Scientist: The target is alanine--tRNA ligase, with this sequence: MPGVDAEALKTAAERLQQKLGESAVVLGSGTEGKVSLVAAFSKSVNGKGLQAGKFIGGIAKMCGGGGGGRPNLAQAGGRDPSKLKEALDSARELLVDGLR

The starting nanobody, numbered sequentially along its chain, is: QVQLVESGGGSVQAGGSLRLSCAASGSVSSIDAMGWFRQAPGKEREGVAALNTRSGKTYYANSVKGRFTVSLDNAKNTVYLQMNSLKPEDTALYYCAATIFDTDLPLNEFVYQYWGQGTQVTVSA

This is the structural model for those sequences.
């Protein structure tokens, strides 16, 4: 159920940021033909020009979806869970490059 | 978790009015916005109207501005869609949806996590 996945991902992202401090977190889940994605970016990450809403909306397009939100916290969805692993791998590479 | 139950759908003639209701239950304090979407046969689901539950700000698709009004009864955790001057092209299955995220895209279906079952609105010429 997409709502349960997104709520769990939001909670997990918030807990990770509490544990890690300044961080860029992207989490994803694919169930029952749907993708849920959450991004949580700290202020230092925003200072490097990365915004959670724009970032996760772009990643979600790989999964046949979209979304967005605030610079610090956003979510997106998609219709193609078969693309989720590729999308998360792309997200990791883009974050590594952007945080240099 | 949030549960949404729609009601108020039905059949009317063009020019008529209907009022849809969507009662929210469960973790309602987590809801940031509620919206109405519709899907006509053979078409993609589209955003119709939405309301930010914290600020009260409302949003409308251009095709319904001036005819539809979204409102919230906080005491009952119920959002309404008043639909006036209905046209045959408004015929669709209408869904209530809720998001737990602050969003700048309140009419985009992908920012909503919780959905009702839908209520049919049929407008005859």
């Amino acid at each position: 159920m997409p709502g349960v996945d997104a709520e769990a991902l939001k909670t997990a992202a918030e807990r990770l940021q509490q544990k890690l401090g300044e961080s860029a977190v992207v989490l994803g889940s694919g169930t029952e033909g749907k993708v849920s994605l959450v991004a949580a970016f700290s202020k230092s990450v925003n200072g490097k020009g990365l915004q959670a809403g724009k970032f996760i909306g772009g990643i979600a397009k790989m999964c046949g979806g979209g979304g967005g939100g605030r610079p610090n916290l956003a979510q997106a969805g998609g219709r193609d869970p078969s693309k989720l692993k590729e999308a998360l791998d792309s997200a990791r590479e883009l974050l590594v490059d952007g945080l240099r | 978790q949030v549960q949404l139950v729609e009601s108020g759908g039905g059949s009317v003639q063009a020019g008529g009015s209907l009022r849809l209701s969507c009662a929210a239950s469960g973790s309602v304090s987590s809801i940031d916005a509620m919206g109405w979407f519709r899907q006509a046969p053979g078409k993609e689901r589209e955003g119709v109207a939405a309301l930010n539950t914290r600020s009260g700000k409302t949003y409308y698709a251009n095709s319904v501005k001036g005819r539809f009004t979204v409102s919230l009864d906080n005491a009952k955790n119920t959002v309404y869609l008043q639909m006036n001057s209905l046209k045959p092209e408004d015929t669709a299955l209408y869904y209530c949806a809720a998001t737990i995220f602050d969003t700048d895209l309140p009419l985009n279906e992908f920012v909503y996590q919780y959905w009702g079952q839908g209520t049919q609105v049929t407008v005859s010429a």

Colleague: Every structure and binding outcome here is predicted from a model of the interface, not measured.

Scientist: Does the binder stick better with glutamate in place of Asp104, lysine in place of Val111 and phenylalanine in place of Tyr114, all in its CDR3 loop?

Colleague: No, predicted binding is much worse. Originally, Asp104 grazes the target's Gly68 and Gly69, Val111 rests on its Gly67, and Tyr114 touches its Gly3 and hydrogen-bonds to its Glu7. The variant has no reliable pose. A charge against the glycines or the missing hydroxyl could be responsible, but the edits cannot be separated. The starting sequence remains the working design.

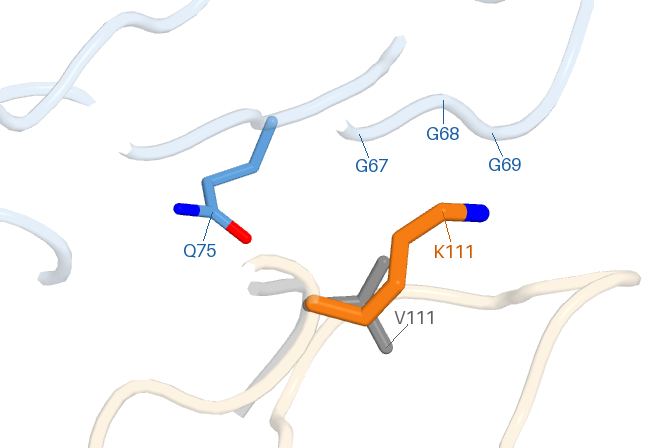
Lysine in place of Val111 near target Gly67, Gly68 and Gln75, with the old side chain gray, the new one orange and target residues blue. Here and below, any dashes link polar atoms that lie close in one sampled model; the text goes by what most predictions agree on, which may be fewer bonds.

Scientist: What happens with glutamate in place of Asp32 in CDR1, plus tyrosine in place of Phe110 and asparagine in place of Gln113 in CDR3?

Colleague: Predicted binding strengthens, and this becomes the working design. Tyr110 keeps a ring against the target's Gly65, Gly66 and Gly77, and hydrogen-bonds to its Arg79, which phenylalanine only leaned on. Asn113 stays against target Ala6, trading a backbone bond with Gly3 for a hydrogen bond to Gln75. Binder position 110 loses its backbone bond to Gln75, and binder Glu109 its salt bridge with Arg79. Position 32 makes no lasting contact either way. The new hydrogen bonds may explain the gain, though no single edit can take the credit.

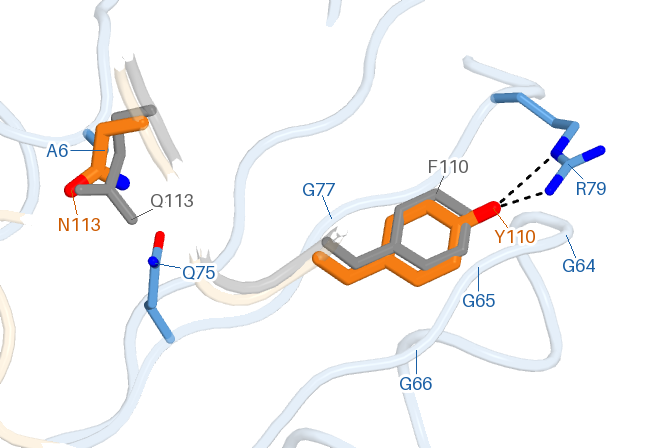
Tyrosine in place of Phe110 and asparagine in place of Gln113, with target Ala6, Gly64 to Gly66, Gln75, Gly77 and Arg79.

Scientist: Does valine in place of Ile100, in CDR3, strengthen the binder's hold?

Colleague: No, modelled binding gets weaker. Valine keeps the backbone hydrogen bond to target Lys10 but, a carbon smaller, no longer presses against Glu7 in the same helix. Binder Tyr114 also shifts its hydrogen bond from Glu7 to target Asp5. A new bond from binder Ser30 to Glu7 apparently fails to compensate.

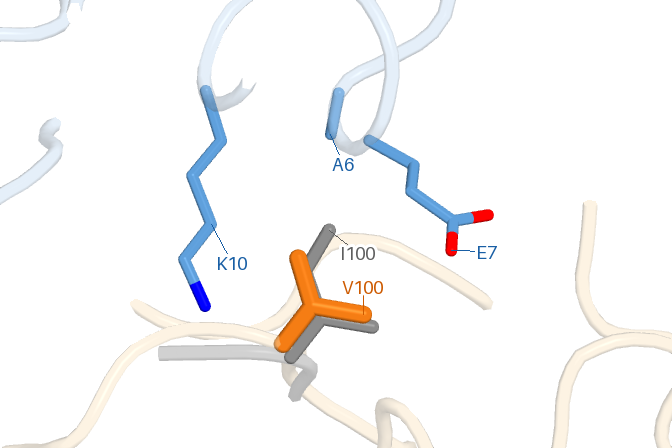
Valine in place of Ile100, beside target Ala6, Glu7 and Lys10.

Scientist: Say whether asparagine in place of the binder's Tyr110 raises binding.

Colleague: It doesn't; it lowers predicted binding sharply. Asparagine touches target Gly66 and makes a backbone bond to Gln75, but gives up Gly65, Gly77 and the hydrogen bond to Arg79. Glycines leave a strand's backbone exposed, and a broad ring probably covers that surface far better than a small amide.

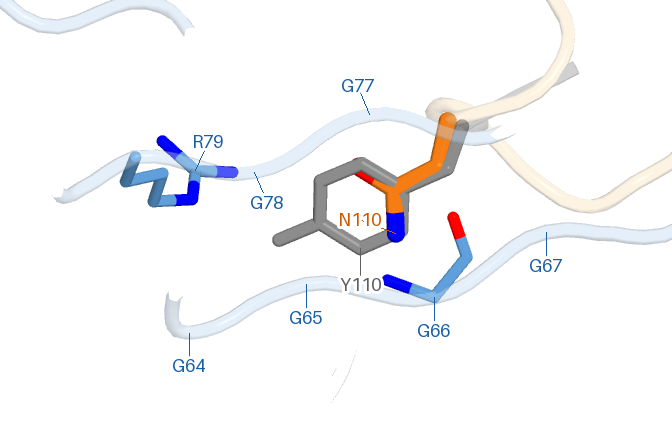
Asparagine in place of Tyr110, with target Gly64 to Gly67 and Gly77 to Arg79.

Scientist: What would you expect from tryptophan in place of Asp102 in CDR3?

Colleague: Expect weaker binding. Aspartate lies against target Arg70 and forms a salt bridge with it. Tryptophan contacts both Arg70 and Gly69 but cannot pair with the charge. Contacts appear elsewhere, while binder Tyr114 loses its bond to target Glu7. The charge pair seems worth more than the added bulk.

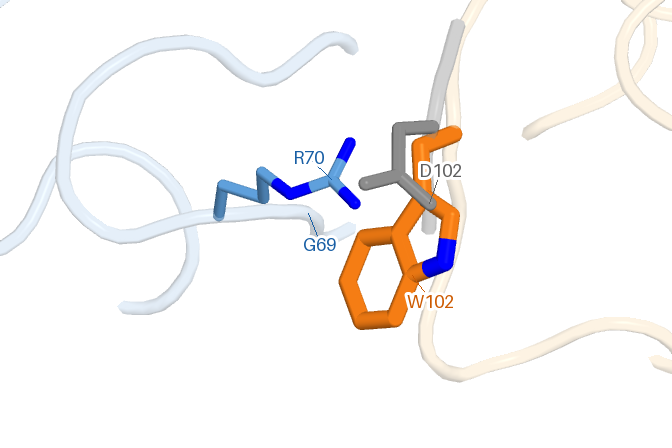
Tryptophan in place of Asp102, beside target Gly69 and Arg70.

Scientist: Would a binder with valine in place of Phe101 outcompete the working design?

Colleague: No, it is predicted to lose by a wide margin. This CDR3 ring nestles among the target's helical Lys10 and strand residues Val38, Leu73, Ala74 and Gln75. With valine, no dependable pose emerges, plausibly because so short a side chain cannot span helix and strands.

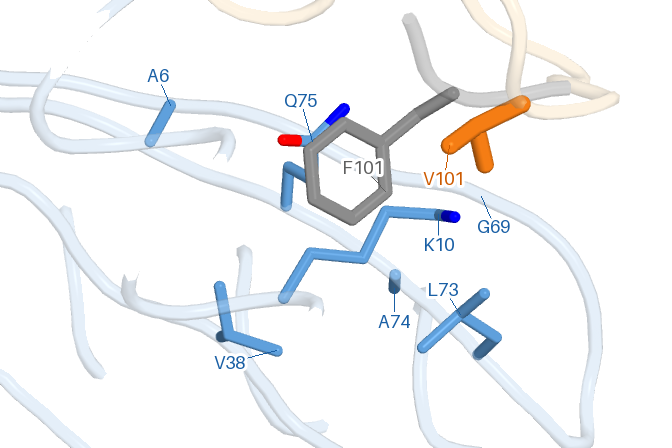
Valine in place of Phe101, among target Lys10, Val38 and Leu73 to Gln75.

Scientist: Does tyrosine in place of Ile100 make the binder stick better?

Colleague: No, computed binding is far worse. Isoleucine fits against target Glu7 and makes a backbone bond to Lys10, whereas the variant cannot be placed with confidence. Since valine also falls short, this spot may need something close to isoleucine's size and shape.

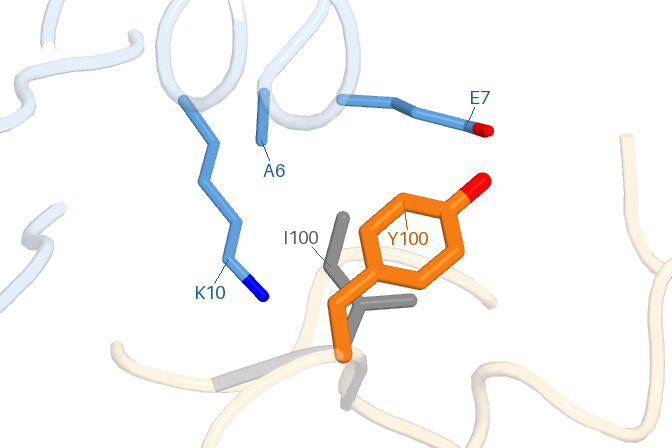
Tyrosine in place of Ile100, laid onto the earlier design's pose beside target Ala6, Glu7 and Lys10.

Scientist: What does glutamate in place of the binder's Asp104 do on its own?

Colleague: It weakens predicted binding. Aspartate only brushes target Gly69 and Arg70, while the longer glutamate settles against Arg70 and forms a salt bridge. That looks like a gain, so the contacts don't explain the result.

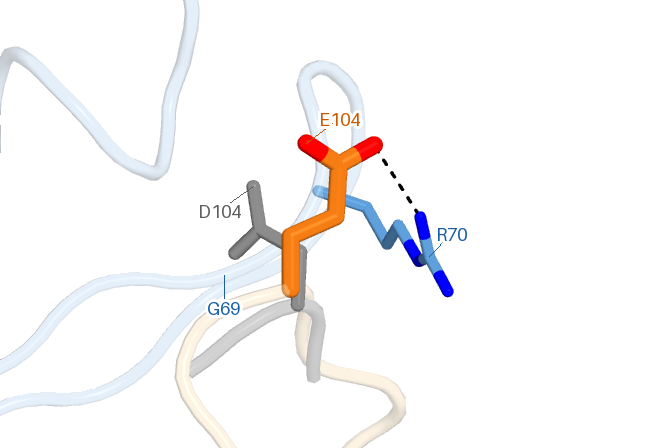
Glutamate in place of Asp104, near target Gly69 and Arg70.

Scientist: Does leucine in place of Phe101 tighten the binder's grip?

Colleague: No, modelled binding gets much weaker. The ring's contacts with target Lys10, Val38 and Leu73 to Gln75 give way to an uncertain pose. Leucine is hydrophobic and larger than valine, which suggests that the site needs phenylalanine's flat shape as well as its greasiness.

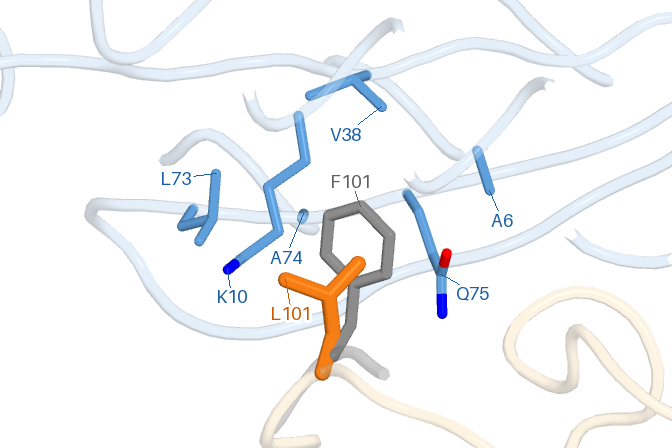
Leucine in place of Phe101, among target Lys10, Val38 and Leu73 to Gln75.

Scientist: Say whether leucine in place of the binder's Asn113 raises binding.

Colleague: It doesn't; predicted binding falls steeply. Asparagine touches target Ala6 and hydrogen-bonds to Gln75. Leucine is similar in size, but its side chain cannot make that bond, which may be why the variant finds no settled pose.

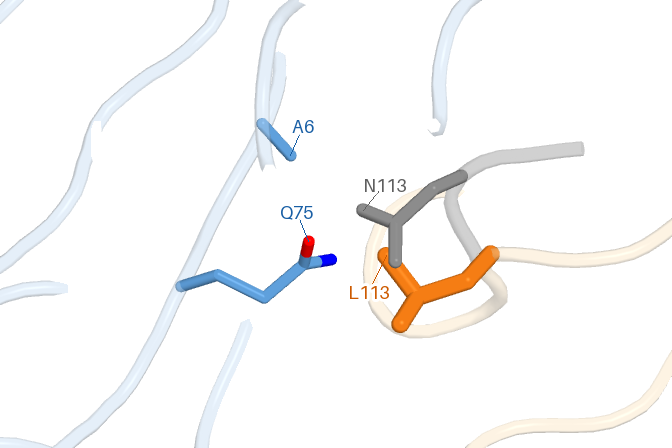
Leucine in place of Asn113, with target Ala6 and Gln75.

Scientist: What would you expect from valine in place of Leu105 in CDR3?

Colleague: Expect stronger binding, so this edit joins the working design. Leucine only skims target Gly67 and Gly68, whereas valine sits against Gly68. Binder Val111 now reaches Gly68 too, and binder Asp104 bonds to the backbone of target Gly69, although binder Gln1 loses a backbone bond to target Glu7. The shorter side chain probably lets the loop lie closer to the glycine strand.

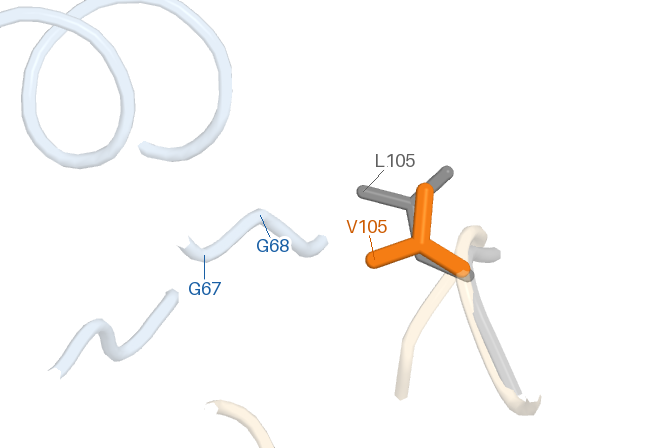
Valine in place of Leu105, beside target Gly67 and Gly68.

Scientist: Would serine in place of Thr99, also in CDR3, outcompete that working design?

Colleague: Yes, it is predicted to, and the edit is carried forward. Both side chains hydrogen-bond to target Gln75, with serine simply lacking a methyl group. Elsewhere, binder Ile100 stops leaning on target Lys10. These contacts offer no clear reason for the gain.

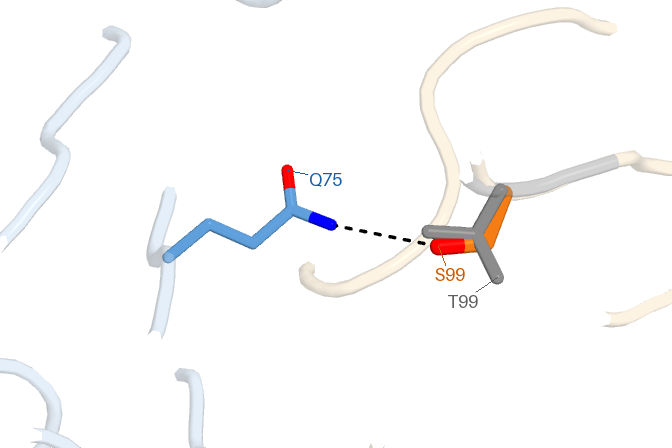
Serine in place of Thr99, beside target Gln75.

Scientist: Does tyrosine in place of Val111 make the binder stick better?

Colleague: No, predicted binding is much worse. Valine fits against target Gly67, Gly68 and Gln75, while tyrosine retains only the backbone bond to Gln75. Binder Asp104 gains a salt bridge with target Arg70 but loses its bond to Gly69, and binder Thr103 loses its backbone bond to Arg70. The bulky ring may push the loop out of its close fit.

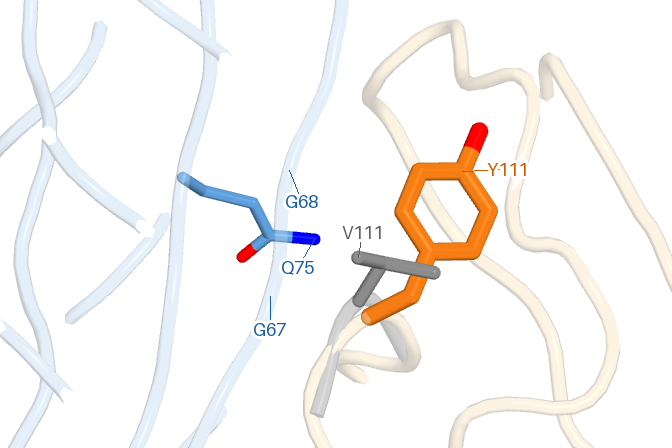
Tyrosine in place of Val111, with target Gly67, Gly68 and Gln75.

Scientist: What does arginine in place of the binder's Tyr114 do?

Colleague: It greatly weakens computed binding. Tyrosine lies against target Glu7 and hydrogen-bonds to it. Arginine instead forms salt bridges with target Asp5 and Glu7, and binder Ile100 again leans on target Lys10. The contacts alone don't account for so large a drop, though charge pairs may fail to repay the cost of shedding water.

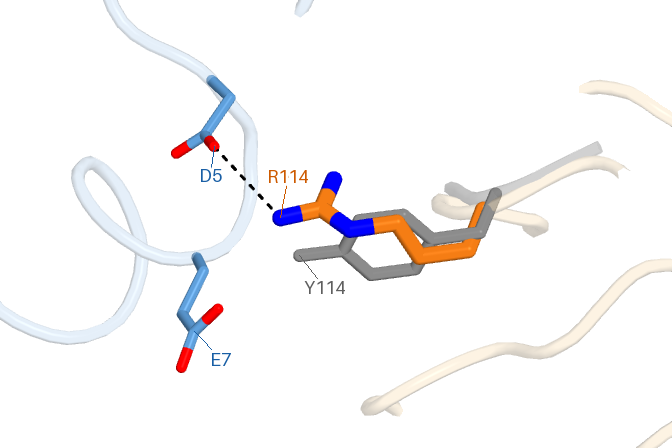
Arginine in place of Tyr114, near target Asp5 and Glu7.

Scientist: Does the binder hold on better with methionine in place of Phe101, arginine in place of Tyr110 and phenylalanine in place of Tyr114?

Colleague: No, modelled binding is far weaker, with no trustworthy pose. The edits remove the ring beside target Val38 and Leu73, swap the ring near target Arg79 for a like charge, and delete the hydroxyl available to target Glu7. Any of these could contribute.

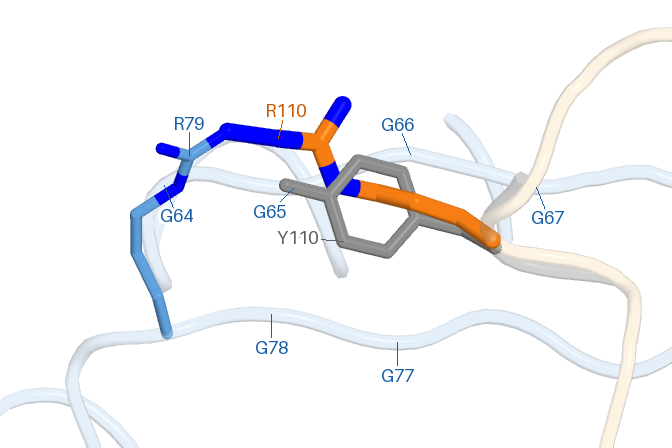
Arginine in place of Tyr110, with target Gly64 to Gly67 and Gly77 to Arg79.

Scientist: Say whether binding rises when the binder has tyrosine in place of Ile100, tryptophan in place of Phe101 and leucine in place of Asn113.

Colleague: It doesn't; predicted binding drops heavily. The original residues engage the target's helix and the strand around its Gln75, while the variant's placement is unresolved. The edits at 100 and 113 are each very damaging alone, so this says little about tryptophan itself.

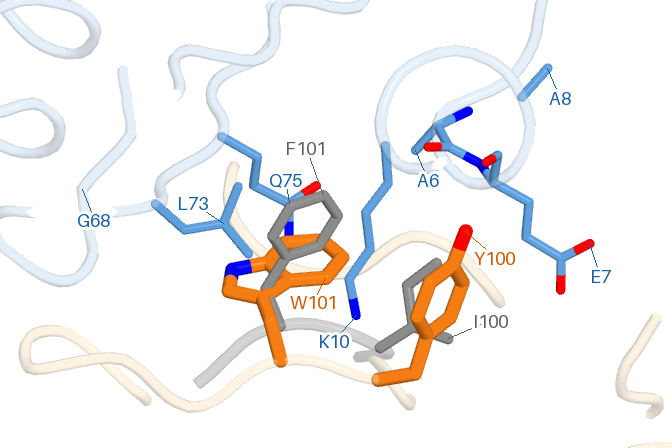
Tryptophan in place of Phe101 and tyrosine in place of Ile100, laid onto the earlier design's pose near target Glu7, Lys10, Leu73 and Gln75.

Scientist: What would you expect from a binder with leucine in place of Phe101, aspartate in place of Asn113 and isoleucine in place of Tyr114?

Colleague: Expect much weaker binding. No convincing pose remains to show what replaces the phenylalanine's contacts or the hydrogen bonds to target Gln75 and Glu7. Leucine at 101 causes a large loss by itself, so the other edits cannot be judged.

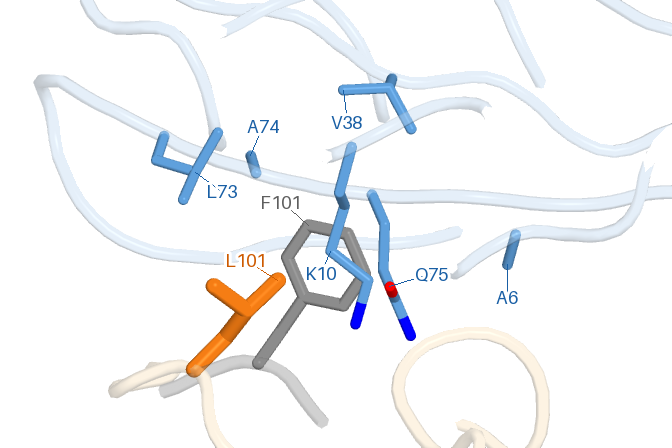
Leucine in place of Phe101, with target Ala6, Lys10, Val38 and Leu73 to Gln75.

Scientist: Which design comes out best overall?

Colleague: The one with glutamate in place of Asp32, serine in place of Thr99, valine in place of Leu105, tyrosine in place of Phe110 and asparagine in place of Gln113. It is predicted to bind far better than the start, with a confidently modelled interface. Its sequence is: QVQLVESGGGSVQAGGSLRLSCAASGSVSSIEAMGWFRQAPGKEREGVAALNTRSGKTYYANSVKGRFTVSLDNAKNTVYLQMNSLKPEDTALYYCAASIFDTDVPLNEYVYNYWGQGTQVTVSA

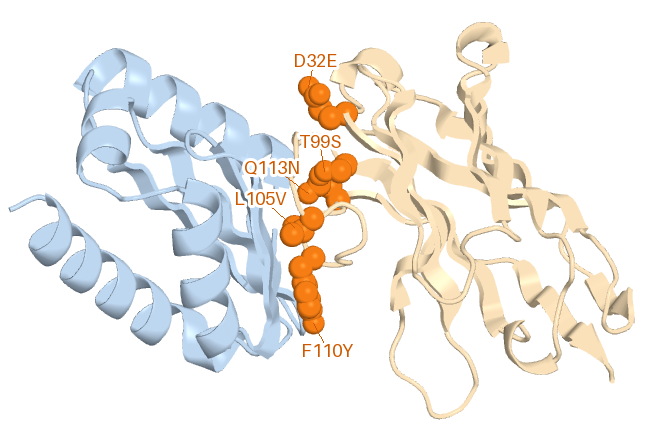
The final complex, with the target pale blue, the binder pale orange and side chains that differ from the start as orange spheres.

Scientist: So what does this target want from a binder?

Colleague: The predictions favor a CDR3 that bridges the target's helix and glycine-rich strands. On the helix side, that means phenylalanine at binder position 101, reaching from target Lys10 to the strands, with isoleucine at 100 and tyrosine at 114 against target Glu7. Over the glycines, they favor compact valines at binder positions 105 and 111 and a tyrosine at 110 that also bonds to target Arg79. Small polar side chains complete the fit: binder Ser99 and Asn113 bond to target Gln75, binder Asp102 pairs with target Arg70, and binder Asp104 bonds to the backbone of target Gly69.

They disfavor replacing the binder's rings at 101, 110 or 114 with the non-aromatic residues tried, adding bulk at 100, 102 or 111, trimming 100 to valine, or putting leucine at 113. Nor is a new salt bridge enough, since those made at 104 and 114 come with weaker predicted binding.